Scientist: The target is a bacterial DUF4304 domain-containing protein, or possibly one domain of it: MDMKRWLDTLLSELQTEYLKSAGYRKQGRTFSRSRSGYTERFNVQGSSWNGTGVKWRFYLNVGIEFNDVPPELYWSYFSHTHWAARAEALVTDAPSDWNYDSNTDRVALKALLAQTIFAASRTLEARSADLRAEYLNKHYASRKSVGT

The starting design is a 94-residue minibinder: MRKIKDLDDFKDWFQREFVKRAEREFPNASDIEFDYVFGGVDADDFNNPEEILDAAKYSVRSLYSSDDAEREKAKRLIAILEDVYDEYVRDFKQ

In silico complex, binder last:
């Protein structure tokens, strides 16, 4: 069984069954949705050790892009993230490792992943203004130092 | 033997080679730390391997920035990224 394809199929099902109706768009392994003043992104990232004989696993990464922050504050034109964290840093009791194999309960995994994404989204909504301030303070201090 | 067929395959190979070398250089790093350098890096957002290299370098600078010791660690990790990329150019683009 192709475990990379197994995961990609599961993520397509997650989009269709849970995330599309909540307004998410999927590109690759990244789900994104516009909110008031920012875009939130949830990225499923395979472990670098997958396919080496250890358990297959992935991580859930969370990012915010603030609408009114100029693109010049990004390094890469396509890396649209001003703040990032792992989902378990935002959601109490969320898995840090999402282990899977060919016998994994796909229904349960999709449900838990959807629940975790929605919980992280609620945390982002509560914290978005503070995170924006933190990013701008860090970058304005750096730019002011260079630009003077 | 490994063939790098497309940008997604490059990203998977690049991440794995980076993490292997980073763990050798920093053997006491916390579990999964170096995978996070590629957090949010999705090949579908990029046009070529060099853009993925640039995104990873930005991620390292962002993650390892709080003091001079962390900035020195960032320089070493960036050197690893550049070495792996140079091997890609040498071994797979030719």
């Amino acid at each position: 069984m192709d475990m990379k394809r197994w995961l990609d199929t599961l993520l397509s099902e997650l989009q269709t069954e849970y995330l599309k109706s909540a307004g998410y768009r999927k590109q690759g392994r990244t789900f994104s949705r516009s909110r008031s003043g920012y875009t939130e992104r949830f990225n499923v990232q395979g472990s670098s050790w997958n396919g080496t004989g250890v358990k297959w696993r992935f991580y859930l990464n969370v990012g915010i892009e603030f609408n009114d922050v100029p693109p010049e504050l990004y390094w890469s034109y396509f890396s649209h993230t001003h703040w990032a964290a792992r989902a378990e840093a935002l959601v109490t009791d969320a898995p840090s490792d999402w282990n899977y194999d060919s016998n994994t309960d796909r229904v349960a995994l999709k449900a838990l992943l959807a629940q975790t994404i929605f919980a992280a989204s609620r945390t982002l909504e509560a914290r978005s203004a503070d995170l924006r301030a933190e990013y701008l303070n860090k970058h304005y201090a750096s730019r002011k130092s260079v630009g003077t | 033997m490994r063939k790098i067929k497309d940008l997604d395959d490059f990203k998977d190979w690049f991440q794995r080679e980076f993490v292997k070398r980073a763990e050798r250089e920093f053997p006491n790093a916390s579990d999964i730390e170096f995978d996070y350098v590629f957090g949010g890096v999705d090949a579908d957002d990029f046009n070529n391997p060099e853009e993925i290299l640039d995104a990873a370098k930005y991620s390292v600078r962002s993650l390892y920035s709080s003091d001079d010791a962390e900035r020195e660690k960032a320089k070493r990790l960036i050197a690893i990224l550049e070495d792996v990329y140079d091997e890609y150019v040498r071994d797979f683009k030719q």

Where does it sit?

Colleague: Three helices and a loop lie against the target's strands and neighbouring loops, a surface mixing polar, basic and aromatic groups. None of these binders has been made or assayed, so structures and outcomes alike are predictions.

Scientist: Do the binder edits D31E and G39M push affinity up or down?

Colleague: Up, by prediction. The longer E31 forms a salt bridge with target R57, which D31 only grazes. M39 gives the binder's loop a side chain that lies against target N61, W75, A84 and R86. Either could help, and both enter the working design.

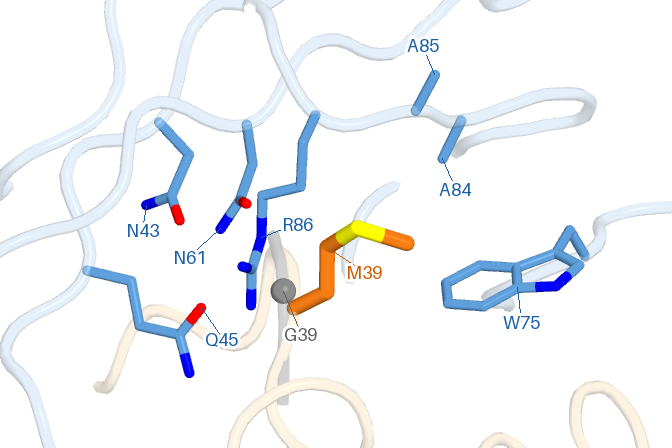
G39M beside target N61, W75, A84 and R86, with the old residue gray, the new orange and the target blue. In every panel, a dashed line is a polar contact in that particular model; only those that persist from model to model count as bonds in the text.

Scientist: True or false: E23Y with D35E weakens binding.

Colleague: False; predicted binding barely shifts. Y23 mostly loses touch with target W49. E35 still hydrogen-bonds to target Q45 and S48, trading a bond to target Y59 for one to S47. The working design stays.

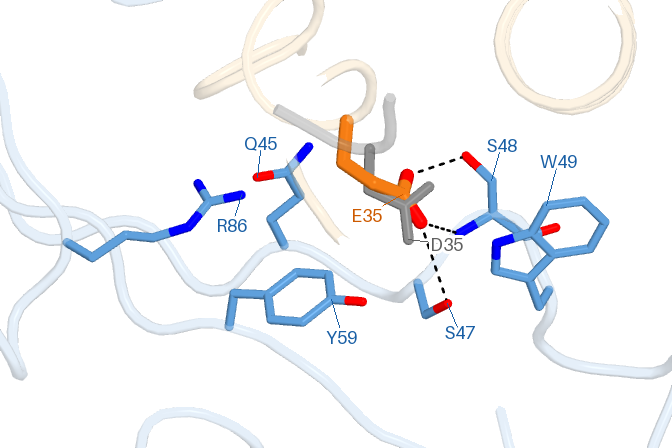
D35E among target Q45, S47, S48 and Y59.

Scientist: Is the M39E, E51L variant better, worse or tied?

Colleague: Far worse in the predictions, with no reliable placement of the binder. E51 only skims target F78 beforehand, so I suspect the cost of burying a charge in methionine's niche, but there are no new contacts to judge by.

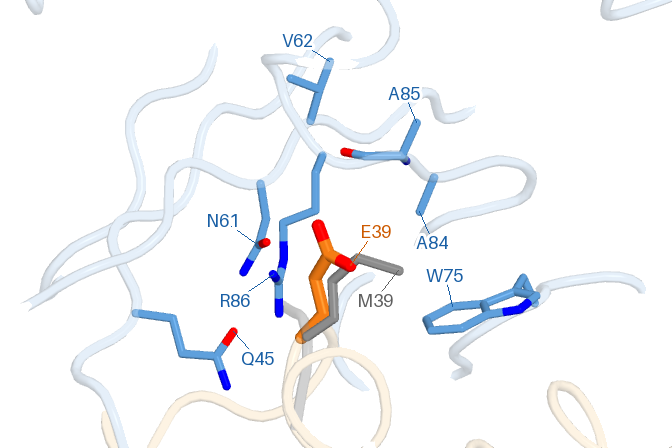
M39E laid onto the earlier pose, near target N61, W75, A84 and R86.

Scientist: What's the binding outcome of D35E with D42N?

Colleague: A large predicted reduction. E35 again loses the hydrogen bond to target Y59. N42 still bonds to target T30 but releases the backbone of target R29 and T30. Since D35E appears in the earlier tie, suspicion falls on D42N: a carboxylate suits backbone NH groups better than an amide does.

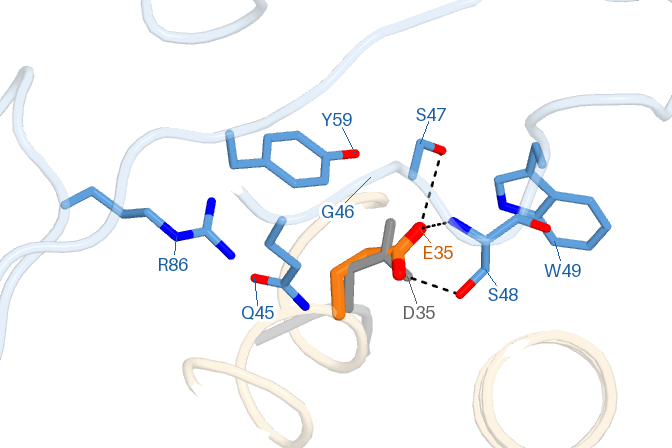
D35E near target Q45, G46, S48 and Y59.

Scientist: Which way do A55M and Y58R move affinity?

Colleague: Down, as modelled. Binder position 55 swaps target F78 for Y77. R58 gives up tyrosine's hydrogen bond to the target Y74 backbone and its packing against target W75 and S76, which may outweigh the new contacts.

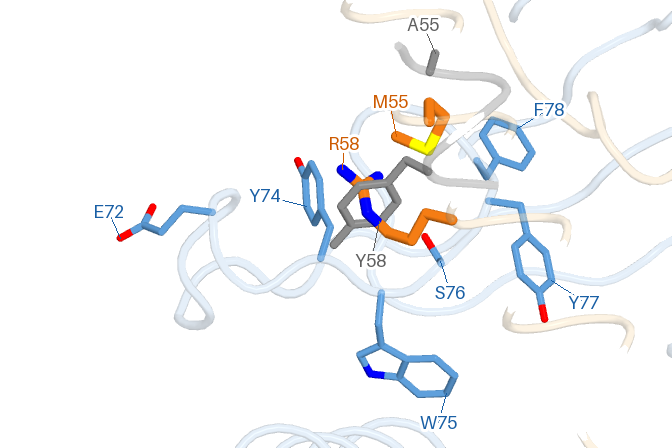
A55M and Y58R along target Y74 to F78.

Scientist: True or false: D35L with Y36V makes a weaker binder.

Colleague: True, much weaker by prediction. L35 keeps its backbone bond to target Q45, but a hydrocarbon cannot replace aspartate's hydrogen bonds to target S48 and Y59. V36 touches target W75, whereas tyrosine rests on target R86. Both losses plausibly matter.

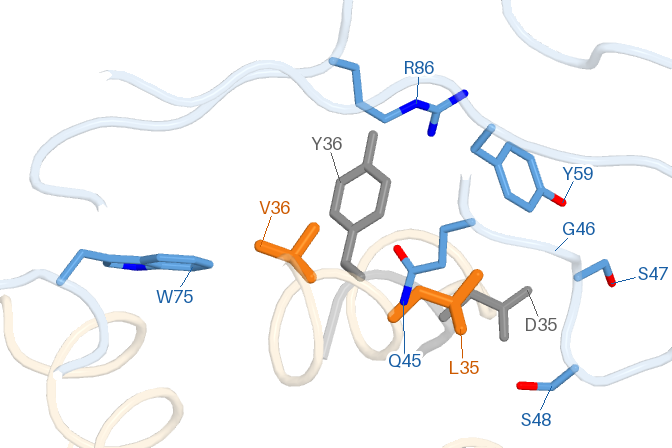
D35L and Y36V with target S48, Y59, W75 and R86.

Scientist: Tag I32V with E51V: better, worse or tie.

Colleague: Worse, as computed. The smaller V32 still meets target Y59, and V51 loses a faint contact with target F78. The binder shifts, and its D8 and D9 lose their salt bridges, though neither local change clearly explains why.

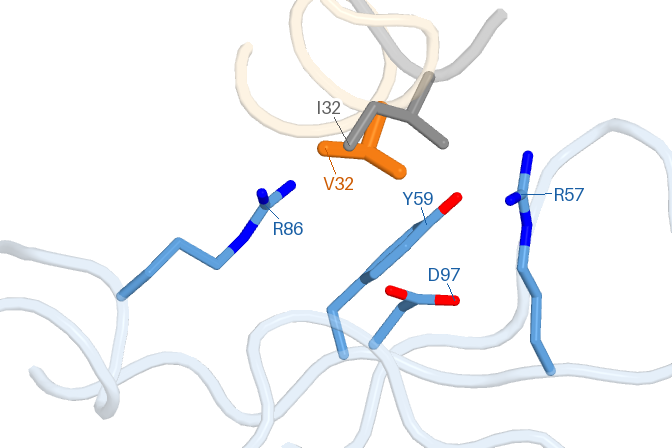
I32V near target R57, Y59 and R86.

Scientist: What comes of K20R with I32L?

Colleague: A reduction in predicted binding. R20 loses lysine's contact with target W49, while L32 stays against target Y59. The lost packing or leucine's different branching could be responsible.

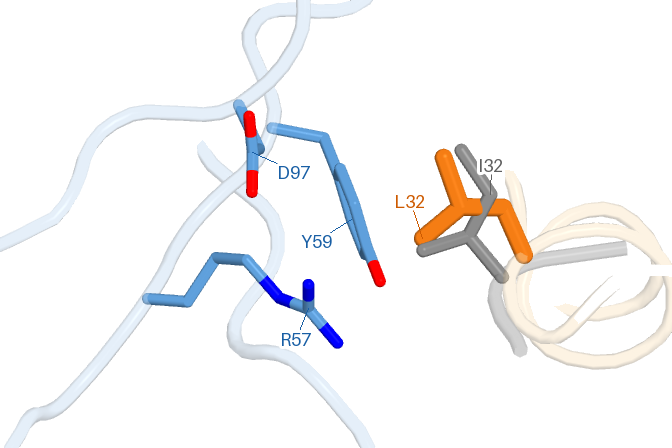
I32L beside target R57, Y59 and D97.

Scientist: Would you expect D9T with D44P to raise or lower affinity?

Colleague: The prediction is sharply lower. Neutral T9 loses the salt bridge to target K4. P44 touches target Q27 but loses the hydrogen bonds to it and to target G28, and the binder shifts. Proline's rigid backbone, lacking an NH, may fit this loop poorly.

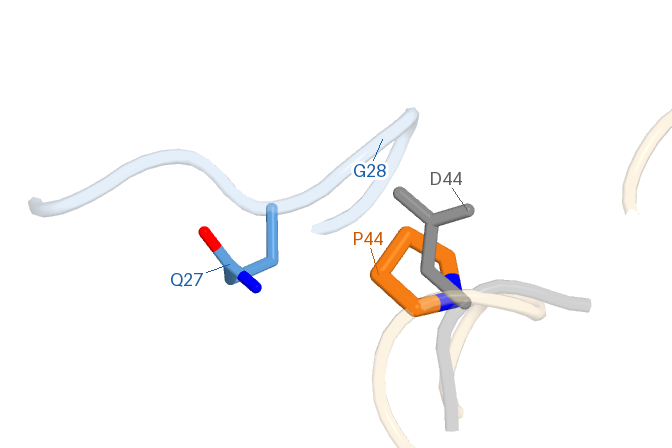
D44P next to target Q27 and G28.

Scientist: True or false: D45F with Y58R weakens binding.

Colleague: False, predicted binding strengthens, and both edits join the working design. F45 replaces a hydrogen bond to target Q27 with ring packing across target Q27, T30 and S79. R58 keeps only target S76, while the backbone of binder F38 gains a bond to target Q45. Y58R also appears in a losing variant, so F45 is the likelier help, though it is never tried alone.

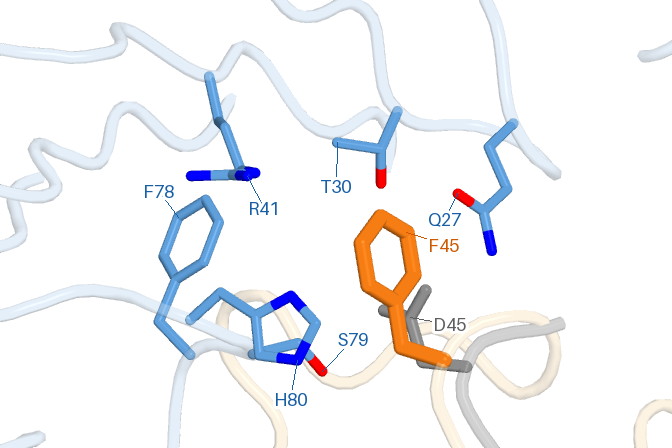
D45F among target Q27, T30 and S79.

Scientist: Better, worse or tie for D12Q with E31D?

Colleague: Far worse, by prediction. D31 still pairs with target R57, though its packing moves to target W49. Binder positions 12 and 9 both lose their salt bridges to target K4, suggesting that the first helix's acidic patch matters.

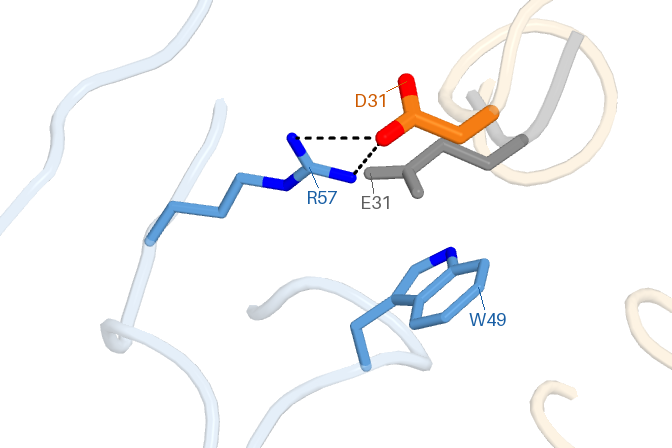
E31D with target W49 and R57.

Scientist: What's the outcome of R16I with S62N?

Colleague: No meaningful predicted shift, so neither is kept. I16 rests against target S48 as arginine does. N62 gains a hydrogen bond to the target W75 backbone but leaves target Y77, perhaps an even trade.

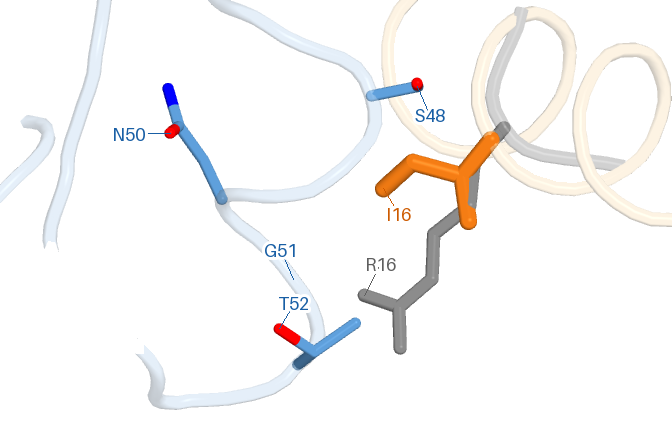
R16I near target S48, N50 and T52.

Scientist: Does affinity rise or fall with E31N and F38Y?

Colleague: It is predicted to fall steeply. Uncharged N31 touches target W49 and forfeits the salt bridge to target R57, while Y38 loses its backbone bond to target Q45. Either loss could account for it.

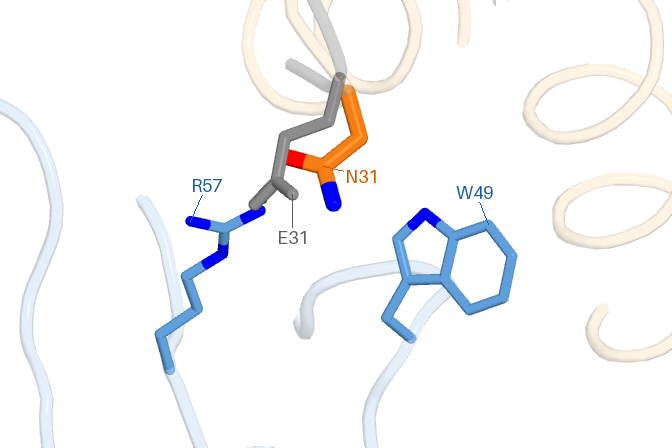
E31N beside target W49 and R57.

Scientist: True or false: V19I with R58F gives weaker binding.

Colleague: True, far weaker as modelled. I19 keeps target W49 but loses S48, while F58 spreads from target S76 onto Y74 and W75. That extra packing apparently cannot offset losses on the binder's first helix, including the D8 bridge to target R29, the D9 bridge to target K4 and the Q15 bond to target G46.

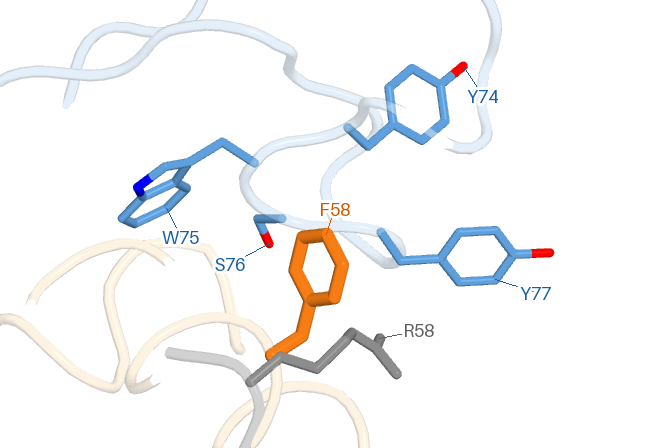
R58F alongside target Y74, W75 and S76.

Scientist: How would you tag R16K with A55Q: better, worse or tie?

Colleague: Better, by prediction, and both enter the working design. Where arginine leans on target S48, K16 hydrogen-bonds to the backbone of target S48 and N50. Q55 bonds to the backbone of target S76, a residue alanine hardly reaches. Both may help by satisfying exposed loop backbone groups.

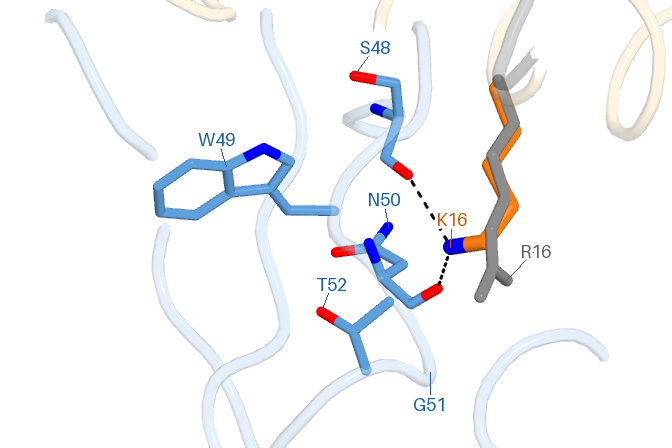
R16K with target S48, W49 and N50.

Scientist: What happens to binding with Q15P and D44T?

Colleague: A large predicted reduction. P15 loses the hydrogen bond to target G46 and may distort the first helix, where binder D8 and D9 lose their salt bridges. T44 leaves target Q27 and G28 for S79, so two separate anchors are disturbed.

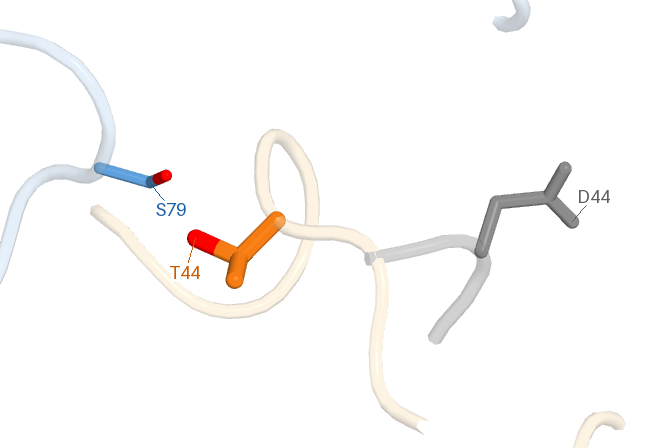
D44T near target S79, with the old binder laid onto the new pose.

Scientist: Do Y36F and S62A send affinity up or down?

Colleague: Far down, as computed. F36 lies on target R86 just as tyrosine does, and A62 sits more snugly against target W75. Elsewhere, binder D35 loses a bond to target S47 and some packing slips, but the contacts don't explain so large a drop.

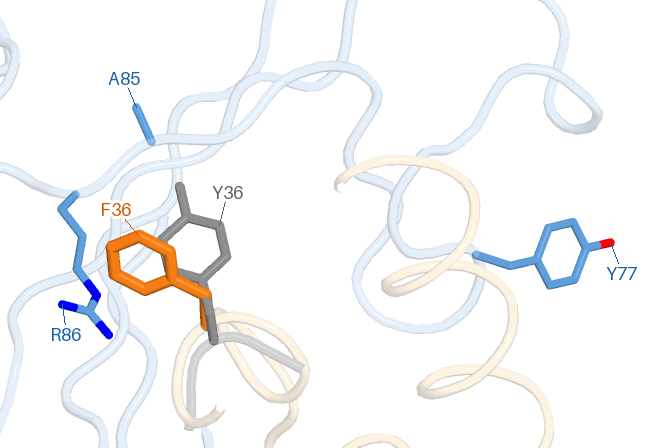
Y36F near target Y77, A85 and R86.

Scientist: Which design comes out best overall?

Colleague: The one carrying R16K, D31E, G39M, D45F, A55Q and Y58R. It is predicted to bind far better than the start, with a confidently modelled interface: MRKIKDLDDFKDWFQKEFVKRAEREFPNASEIEFDYVFMGVDADFFNNPEEILDQAKRSVRSLYSSDDAEREKAKRLIAILEDVYDEYVRDFKQ

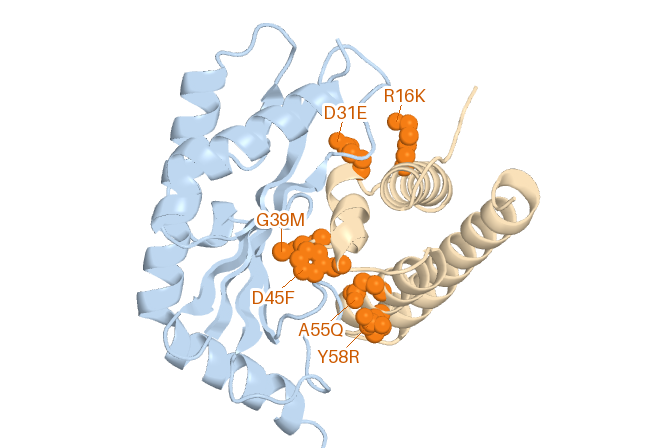
The final complex, with the target pale blue, the binder pale orange and side chains that differ from the start as orange spheres.

Scientist: So what does this target want from a binder?

Colleague: The predictions favor acids facing its basic residues: binder D8, D9 and D12 at target K4, and E31 at target R57. They also favor aspartates as hydrogen-bond anchors, with D35 at target S47, S48 and Y59, D42 at target R29 and T30, and D44 at target Q27.

For packing, they favor hydrophobic bulk in the binder's loop, with M39 against target N61 and A84 and F45 against target Q27 and T30, plus I32 on target Y59 and Y36 on target R86. Long polar side chains at binder positions 15, 16 and 55 reach the target's loop backbones.

Because the edits come in pairs, individual roles remain inferences. Still, the predictions argue against a charge at binder position 39, proline at 15 or 44, removing the anchoring acids, and adding packing at the expense of the first helix's polar contacts.